# Editing a minibinder against a Chryseobacterium phosphatase-domain protein

The target is a PPM-type phosphatase domain-containing protein from Chryseobacterium, possibly a single domain of it: MYKEFGLWKEYGEKYQNFPSVNLYINEEVNALYDKDKLINYLNSGGIAAATSALNFPHIFTKEIRSGSFLILTDGIWSWPNDLPEYILNYNVIVPNDWYDYIIKNKYQISQEIKDLHKNVDWSS

The starting design is a minibinder of 84 residues: MSLEEILEEIAKFLEKLSDMDKGMSDKILFMLISSYYDVIDPDGSLKVEDVKNDPEKGIIRVKINGKWYKYKYDEKEGKYKLIN

Here is the predicted structure of the unmutated complex.
Amino acid sequence: MYKEFGLWKEYGEKYQNFPSVNLYINEEVNALYDKDKLINYLNSGGIAAATSALNFPHIFTKEIRSGSFLILTDGIWSWPNDLPEYILNYNVIVPNDWYDYIIKNKYQISQEIKDLHKNVDWSS
Amino acid sequence: MSLEEILEEIAKFLEKLSDMDKGMSDKILFMLISSYYDVIDPDGSLKVEDVKNDPEKGIIRVKINGKWYKYKYDEKEGKYKLIN
């Protein structure tokens, strides 16, 4: 089972059991990130799941987002595809043990994980 | 949508997730299943209230209108089926 991150109560009233993103806002820690490498890593995740739920709001601006909502993975952790924007623009940080894992793996995700979407039949 | 139609649409959605759901937590499955339902029946009164994943038993439980419904992974067919 993947360790999940980036599931926020701010997505809507039915997600009140999820943690608040405010627990993971830290300008000092965020400023120390290599943003180019971290964002590229997070965007290169394998697609673990996809949904056409186009009603998920941006958790800060509250504007309705367009496009697909994806759950991405590196084989250990899973995260929604909007997480990179919040790290880049809103001082969001990731758990320290996950960041250490990313650095230990030199910001690389295996090709097997990147190819997960090829095993999904999205046709009805 | 009727409850019967909702339960069938959830089974179809779980079928698409069957190869990937072993890694997904209760929270991820709740987010995915409830958002899928909100897209297919945006004006409906029935809502997905909770999801529990038991990957060791191959059971996903979905709570709708106060009641739990069980979906069991059928290894012969490679998909989830609603069970009583």

The site combines several kinds of target surface. Y11, Y15, F18, F56 and F69 form an aromatic patch, with the aliphatic L7 and I71 nearby. A strand running from A48 to T51 has small side chains and leads into a loop bearing A53 and L54. E4 and K14 supply charges, and M1 and Y2 present the start of the chain.

The binder lays its second helix across this site. Its F30 and M31 meet the aromatic patch, its I28 lies against target E4 and I71, and its K27 and D38 form salt bridges with target E4 and K14, respectively. The preceding binder loop reaches target Y2, A48 and A49.

All structures and changes in binding described here are computed, not measured. Each mutant is built from and compared with the reference, the best design up to that point.

## F13D, K16S and K27I

As a result of F13D, K16S and K27I, predicted affinity toward the target is lost. In the reference, binder K16 hydrogen-bonds to target S124, and binder K27 pairs with target E4 while resting on target F18. Binder F13 has no stable contact, although an aspartate there could destabilize the first helix. The mutant cannot be placed reliably on the target, so contacts cannot identify the cause. The starting design remains the reference.

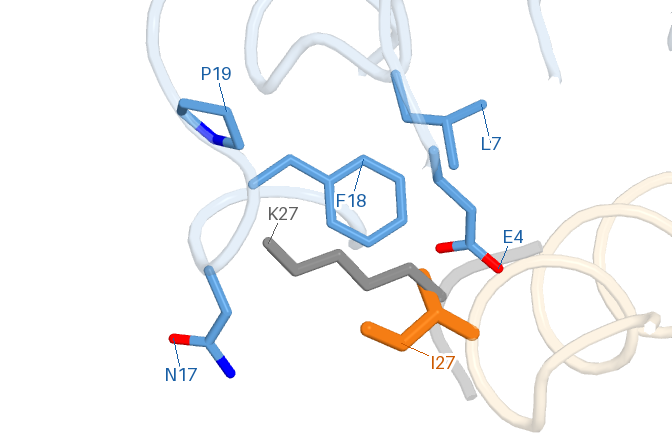
Binder edit K27I, with the old side chain in gray, the new one in orange, and target residues including E4 and F18 in blue. The close-ups each come from a single predicted structure, whose polar contacts are dashed; the description keeps to bonds found in a majority of the models.

## L17Y, M20L and P55I

If the binder undergoes L17Y, M20L and P55I, its complex is expected to form about as readily. On the first helix, Y17 gains a hydrogen bond to the backbone of target A50, and binder D21 also engages target Y2. In the loop, however, L20 keeps target V120 but gives up methionine's contacts with target A48, A49 and W122. Binder I55 meets target M1 as proline does. Gains and losses may cancel, and the reference stands.

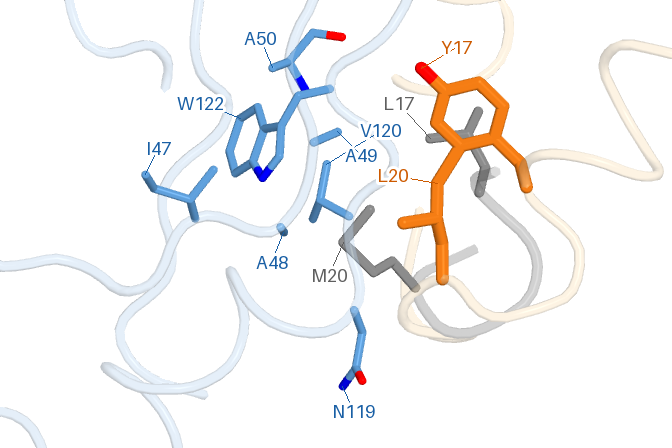
Binder edits M20L and L17Y beside target A48, A49, A50, V120 and W122.

## K27A and I28T

The predicted binding outlook for K27A with I28T is neutral. Both edits shorten side chains on the second helix. Binder A27 still touches target F18 but cannot pair with target E4, and binder T28 trades target E4 and I71 for L7. The salt bridge thus appears dispensable in this combination, perhaps because water competes well for exposed charges. Neither edit is kept.

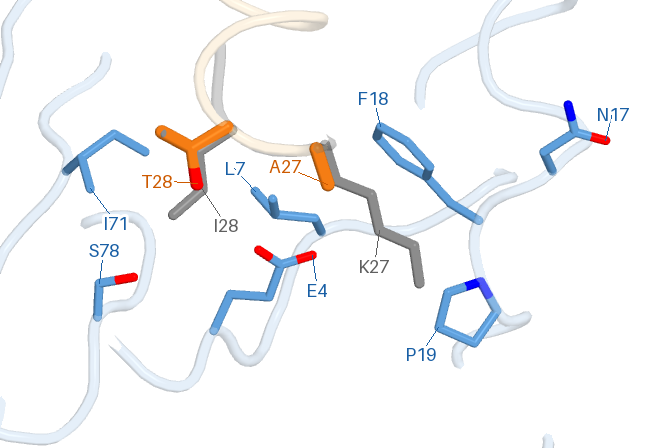
Binder edits I28T and K27A near target E4, L7, F18 and I71.

## M24N and V39Q

Set against the reference, the predicted affinity of the M24N, V39Q mutant comes out ahead. In the binder loop, M24 rests on target A49, whereas N24 lies against target A48 and hydrogen-bonds to its backbone. On the second helix, V39 only grazes the target, whereas Q39 bonds to the backbone of target A53 and N55 and contacts L54. Binder D19 and D21 also pick up target V120 and Y2, respectively.

Both amides plausibly help by satisfying exposed backbone groups, which nonpolar side chains cannot do well, but their contributions cannot be separated. This mutant becomes the reference.

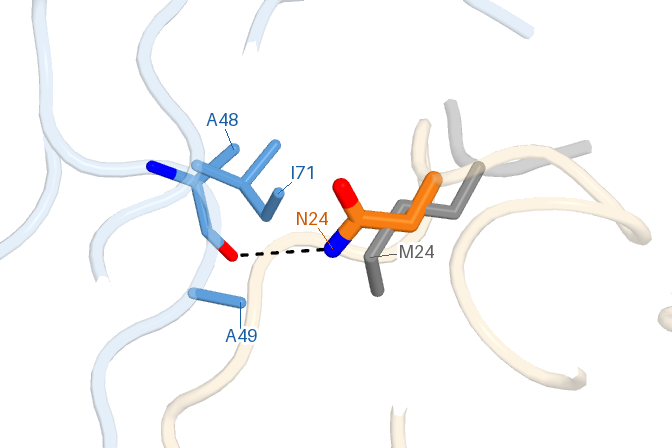
Binder edit M24N with target A48, A49 and I71.

## D19V and G23I

With D19V and G23I, the binder loses predicted affinity. Its loop position 19 contacts target V120 with either side chain. Binder I23 leans on target Y2 and A48, but glycine's main-chain hydrogen bond to Y2 disappears. Binder D21 also lets go of target Y2, and binder M20 of target A49. Glycine may permit a loop shape that larger residues disfavor. The edits are discarded.

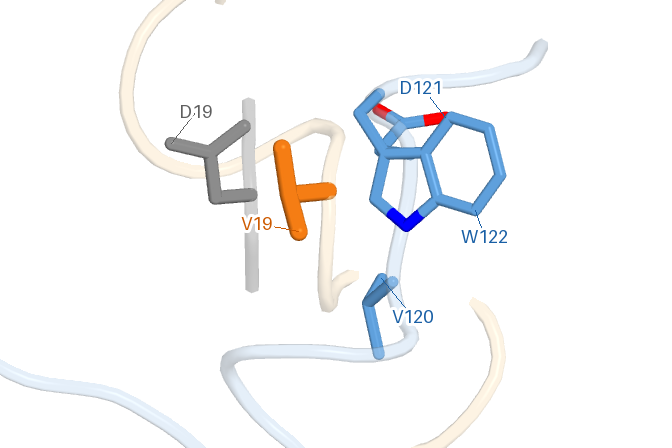
Binder edit D19V beside target V120, D121 and W122.

## L17V, S18G and Q39K

If the binder takes on L17V, S18G and Q39K, the complex is predicted to form more readily. Where binder L17 only brushes target A50, V17 makes a backbone-to-backbone hydrogen bond with it and sits against target T51. Binder G18 comes lightly within reach of target A48, A49 and W122. Binder K39 retains only the bond to target A53, and binder S34 gains a hydrogen bond to target K14.

Smaller residues at 17 and 18 may let the binder's main chain approach the target strand, although no edit is tested alone. All three pass into the new reference.

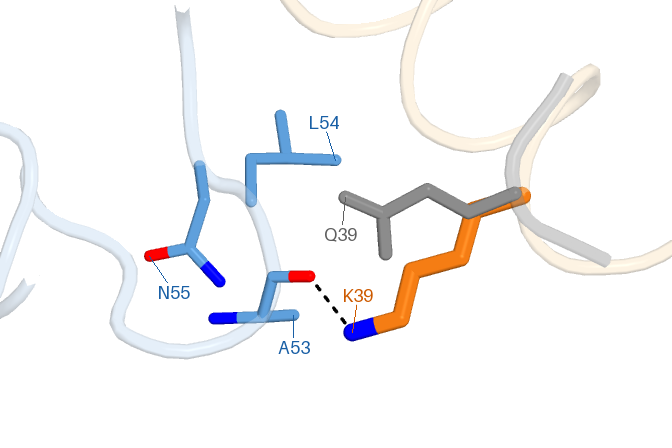
Binder edit Q39K with target A53, L54 and N55.

## N24M, K27M and Y36S

For N24M, K27M and Y36S, the computed binding outlook is strongly negative. The edits remove the loop amide that bonds to target A48, the charge that pairs with target E4, and the ring that covers target L54. No dependable arrangement of the complex emerges, so the idea that these losses add up remains an inference. The reference is unchanged.

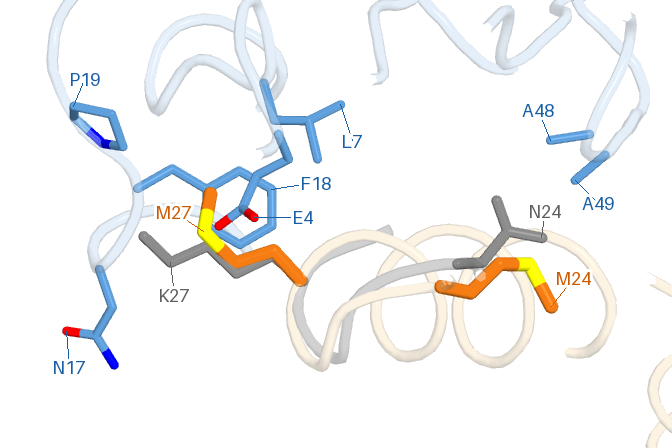
Binder edits K27M and N24M near target E4, F18, A48 and A49.

## E15V, D21W and K27T

In modelled affinity, the E15V, D21W, K27T mutant comes out far behind the reference. Binder D21 hydrogen-bonds to target Y2 and touches target L116, but W21 finds no lasting partner. Binder T27 stays on target E4 and F18, with a hydrogen bond replacing the salt bridge, and binder position 15 stays out of contact. Binder V17 and N24 lose their packing on the target strand, which suggests a wider disturbance of the loop. None of the edits is retained.

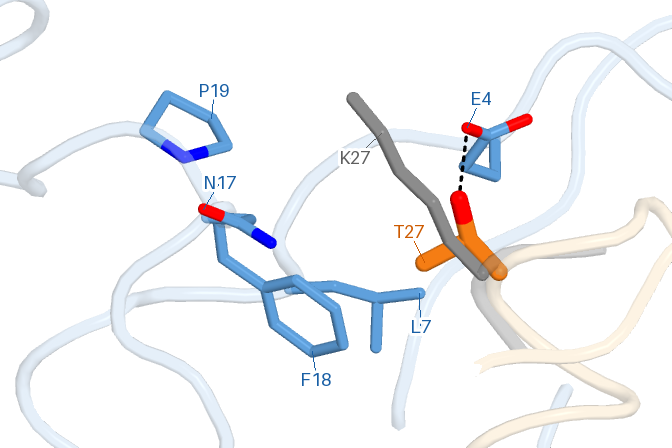
Binder edit K27T with target E4, L7 and F18.

## E15Y, G18V and S25N

As a result of E15Y, G18V and S25N, much predicted affinity is lost. The binder's new Y15 merely skims target S124, and its V18 lacks even glycine's light contacts. Binder N25 preserves serine's hydrogen bond to target E4 but leaves target M1. Binder V17 also parts from target T51, as might happen if a branched neighbor holds it away from the strand. The reference stands.

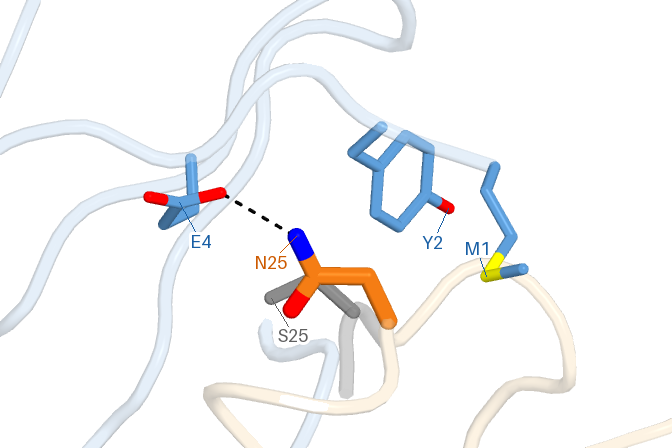
Binder edit S25N beside target M1, Y2 and E4.

## F13Q, V17M and D38E

After F13Q, V17M and D38E, the complex is expected to form far less readily. Binder E38 preserves the salt bridge to target K14, and the larger changes lie on the first helix. There Q13 gives up phenylalanine's contact with target L54, and M17 loses both target A50 and T51. A loosened first helix is a reasonable explanation, though the glutamate may contribute too. The edits are set aside.

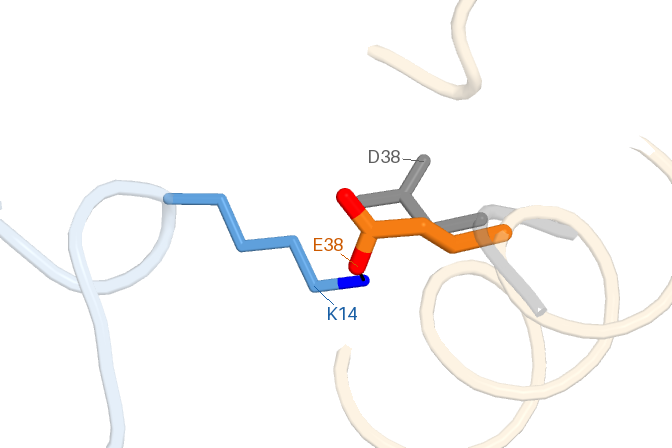
Binder edit D38E opposite target K14.

## D21W, K27L and I28M

The modelled binding outlook for D21W, K27L and I28M is sharply negative. In the reference, these binder positions supply a hydrogen bond to target Y2, a salt bridge to target E4, and packing against target E4, L7 and I71. The replacements remove both charges and put a flexible chain in place of a branched one. The mutant's placement is too uncertain to show which change matters, and the reference is retained.

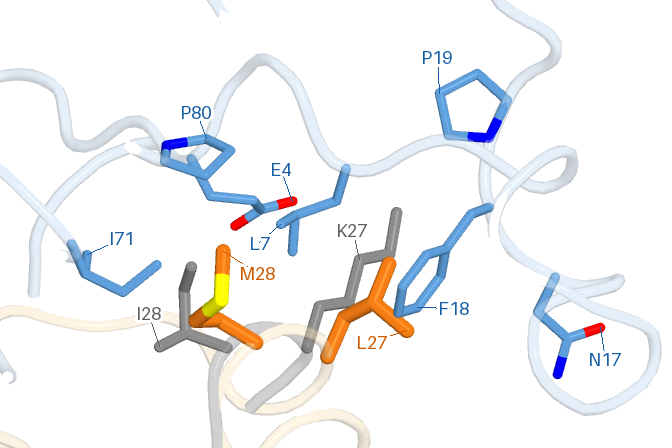
Binder edits K27L and I28M, with the mutant laid onto the reference pose, near target E4, L7, F18 and I71.

## G18A and D38E

Set against the reference, the G18A, D38E mutant comes out behind in predicted affinity. Binder A18 loses glycine's faint contacts with target A48, A49 and W122, while binder E38 keeps the salt bridge and also lies along target K14. Such small differences explain little. A methyl group may be unwelcome in the loop, or the longer acid may cost more to hold still. Neither edit goes forward.

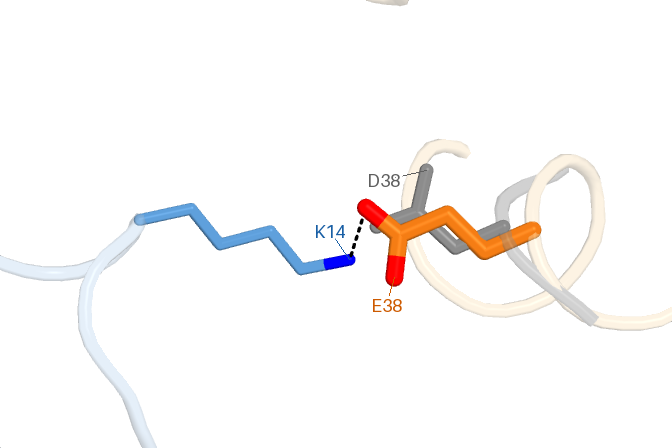
Binder edit D38E and target K14.

## V17L, G18K and I28L

The edits V17L, G18K and I28L cost the binder predicted affinity. Its restored L17 lacks the backbone bond to target A50, and its K18 makes no lasting contact. Binder L28 keeps target L7 and I71 but leaves E4. Packing shifts along the second helix, where L32 gains target L54 and F56 and M31 loses target F69. The result again fits a preference for compact residues at binder 17 and 18, and the reference holds.

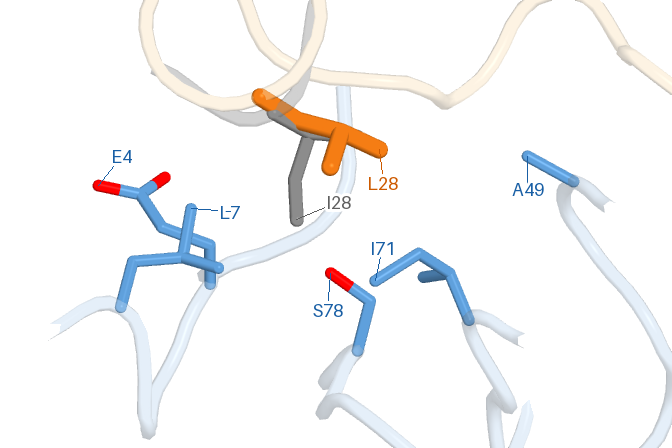
Binder edit I28L among target E4, L7, A49 and I71.

## I28Y, S34D and K39V

If the binder undergoes I28Y, S34D and K39V, its complex is predicted to form much less readily. Binder Y28 reaches target A49 and F69 at the expense of E4 and L7, and binder D34 forms a salt bridge with target K14 in place of hydrogen bonding. Meanwhile, V39 loses the bond to target A53, and binder S25 loses its bond to target E4. The bulky ring may displace its neighbors, and the new charge pair apparently does not compensate. The mutant is dropped.

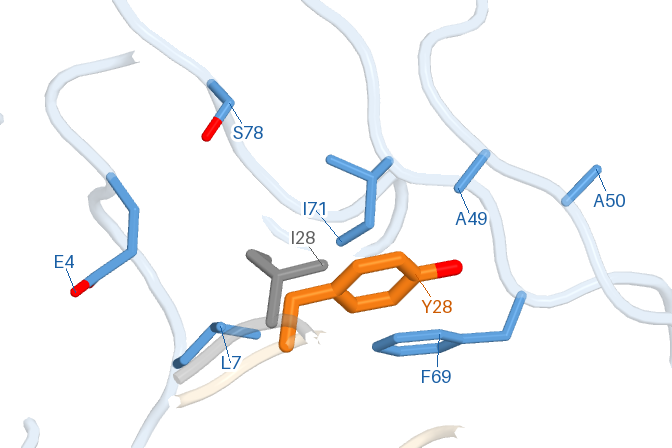
Binder edit I28Y among target E4, L7, A49, F69 and I71.

## M20F, N24F and K27R

For M20F, N24F and K27R, the predicted outlook for binding is negative. Both new loop rings find partners, F20 on target A48 and F24 on target Y2, A48 and A49, while R27 reproduces lysine's contacts. However, the hydrogen bonds from binder N24 to target A48 and from binder D21 to target Y2 vanish. Added nonpolar contact seems a poor exchange for polar pairing here. The reference stays.

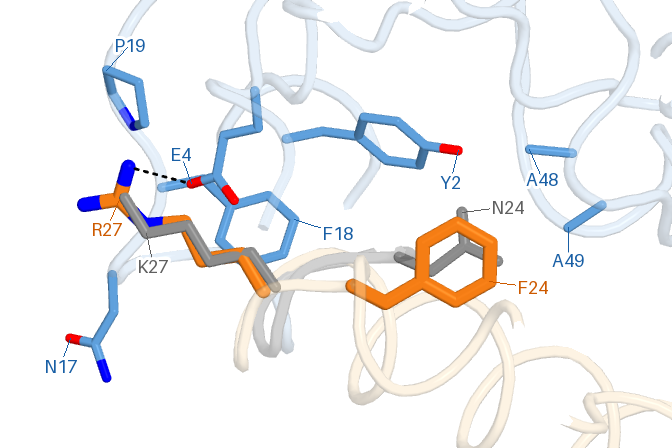
Binder edits K27R and N24F with target Y2, E4, F18, A48 and A49.

## V17W and D26F

The computed affinity of the V17W, D26F mutant falls far behind that of the reference. Neither aromatic side chain settles on the target: W17 forfeits valine's hold on target A50 and T51, and F26 loses aspartate's slight touch on target M1. Binder S25 also loses its bond to target E4, and binder I28 leaves target E4 and L7. The added bulk may loosen the surrounding fit. Both edits are rejected.

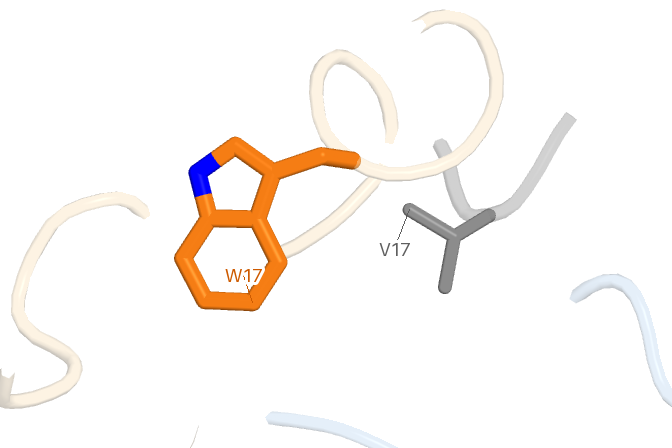
Binder edit V17W, with the old binder laid onto the new pose and no target residue close enough to draw.

## G23F, N24W and I28V

As a result of G23F, N24W and I28V, predicted affinity drops steeply. Binder F23 keeps the main-chain bond to target Y2. Binder W24 spreads over target Y2, A48, A49 and I71 but lacks asparagine's hydrogen bond, and the shorter V28 scarcely reaches isoleucine's partners. The binder shifts on the target, possibly to make room for the rings, and its D21 no longer bonds to target Y2. The reference is kept.

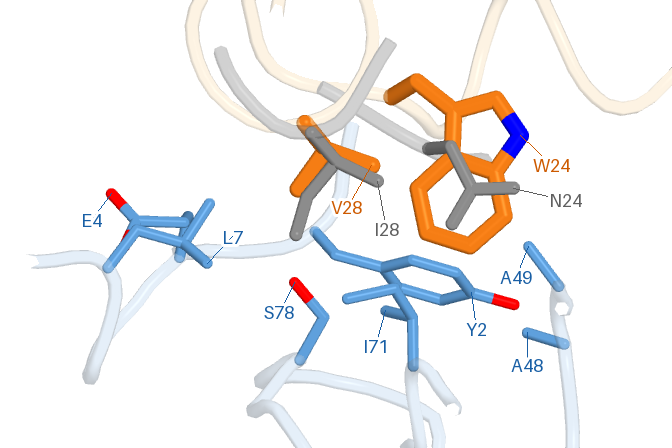
Binder edits N24W and I28V near target Y2, E4, L7, A48 and I71.

## G18Y, D26E and D38H

With G18Y, D26E and D38H, the complex is expected to form far less readily. Tyrosine puts a large ring where binder G18 approaches target A48, A49 and W122, and histidine removes the negative charge facing target K14. D26E is a conservative change near target M1. Crowding and a lost salt bridge are plausible causes, but there is no trustworthy model of the complex to check them against. The edits are not adopted.

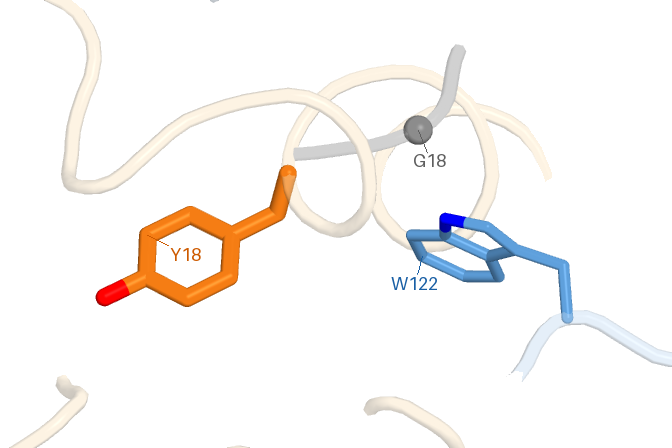
Binder edit G18Y near target W122, with the mutant laid onto the reference pose.

## Y37F, D41N and K70E

The predicted binding outlook for Y37F, D41N and K70E is positive. These binder positions lie in the second helix, a loop and the third strand, and none has a stable target contact before or after. Elsewhere, binder S34 loses its hydrogen bonding to target K14. The contacts therefore do not explain the gain, and an effect on the binder's own fold or charge distribution is only a possibility. All three edits are carried forward.

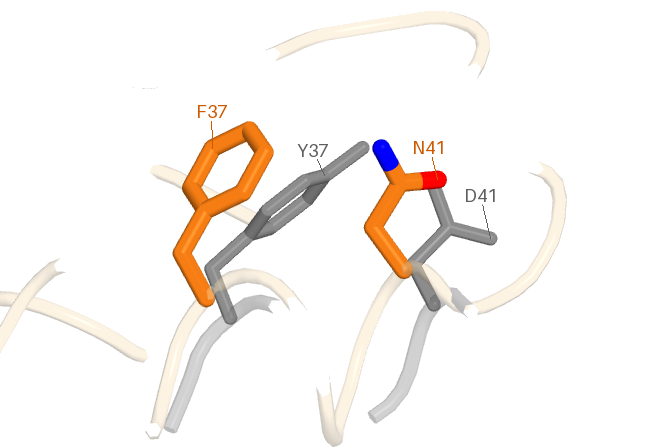
Binder edits Y37F and D41N, with no target residue near enough to draw.

## The final design

The best design overall carries L17V, S18G, M24N, Y37F, V39K, D41N and K70E: MSLEEILEEIAKFLEKVGDMDKGNSDKILFMLISSYFDKINPDGSLKVEDVKNDPEKGIIRVKINGKWYEYKYDEKEGKYKLIN

Its predicted binding is far better than that of the starting design, and its interface is modelled with confidence.

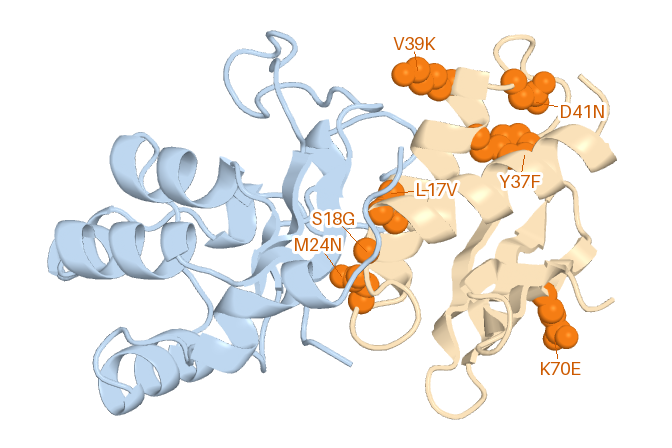
The whole final complex, with the target in pale blue, the binder in pale orange, and side chains that differ from the start as orange spheres.

## What this target wants from a binder

The predictions favor a helix with a hydrophobic center. Binder F30, M31 and L32 cover the target's aromatic patch, I28 fits against target L7 and I71, and binder F13, S35 and Y36 gather around target L54. Binder K27 and D38 flank the center with charges complementary to target E4 and K14. Positions 30 to 32 and 35 are never edited, so their role rests on modelled contacts alone, and one mutant gives up the K27 salt bridge without evident cost.

Around this center, the predictions favor hydrogen bonds to the target's backbone. Compact V17, next to G18, bonds through its main chain to target A50, and binder G23 does the same with target Y2. Binder positions 24 and 39 suit hydrogen-bond donors: asparagine for target A48, and lysine or glutamine for target A53. A small polar serine at binder 25 engages target E4.

The main thing to avoid is added bulk in and beside the binder loop. Every mutant that replaces G18, D21, G23 or N24 in a reference carrying it has weaker predicted binding, as does every one that enlarges V17 or alters D38. Because the edits come in groups, these preferences are inferred from recurring patterns. Together they favor small residues that allow a close approach, and polar groups that meet the target's backbone, over large rings that simply add surface.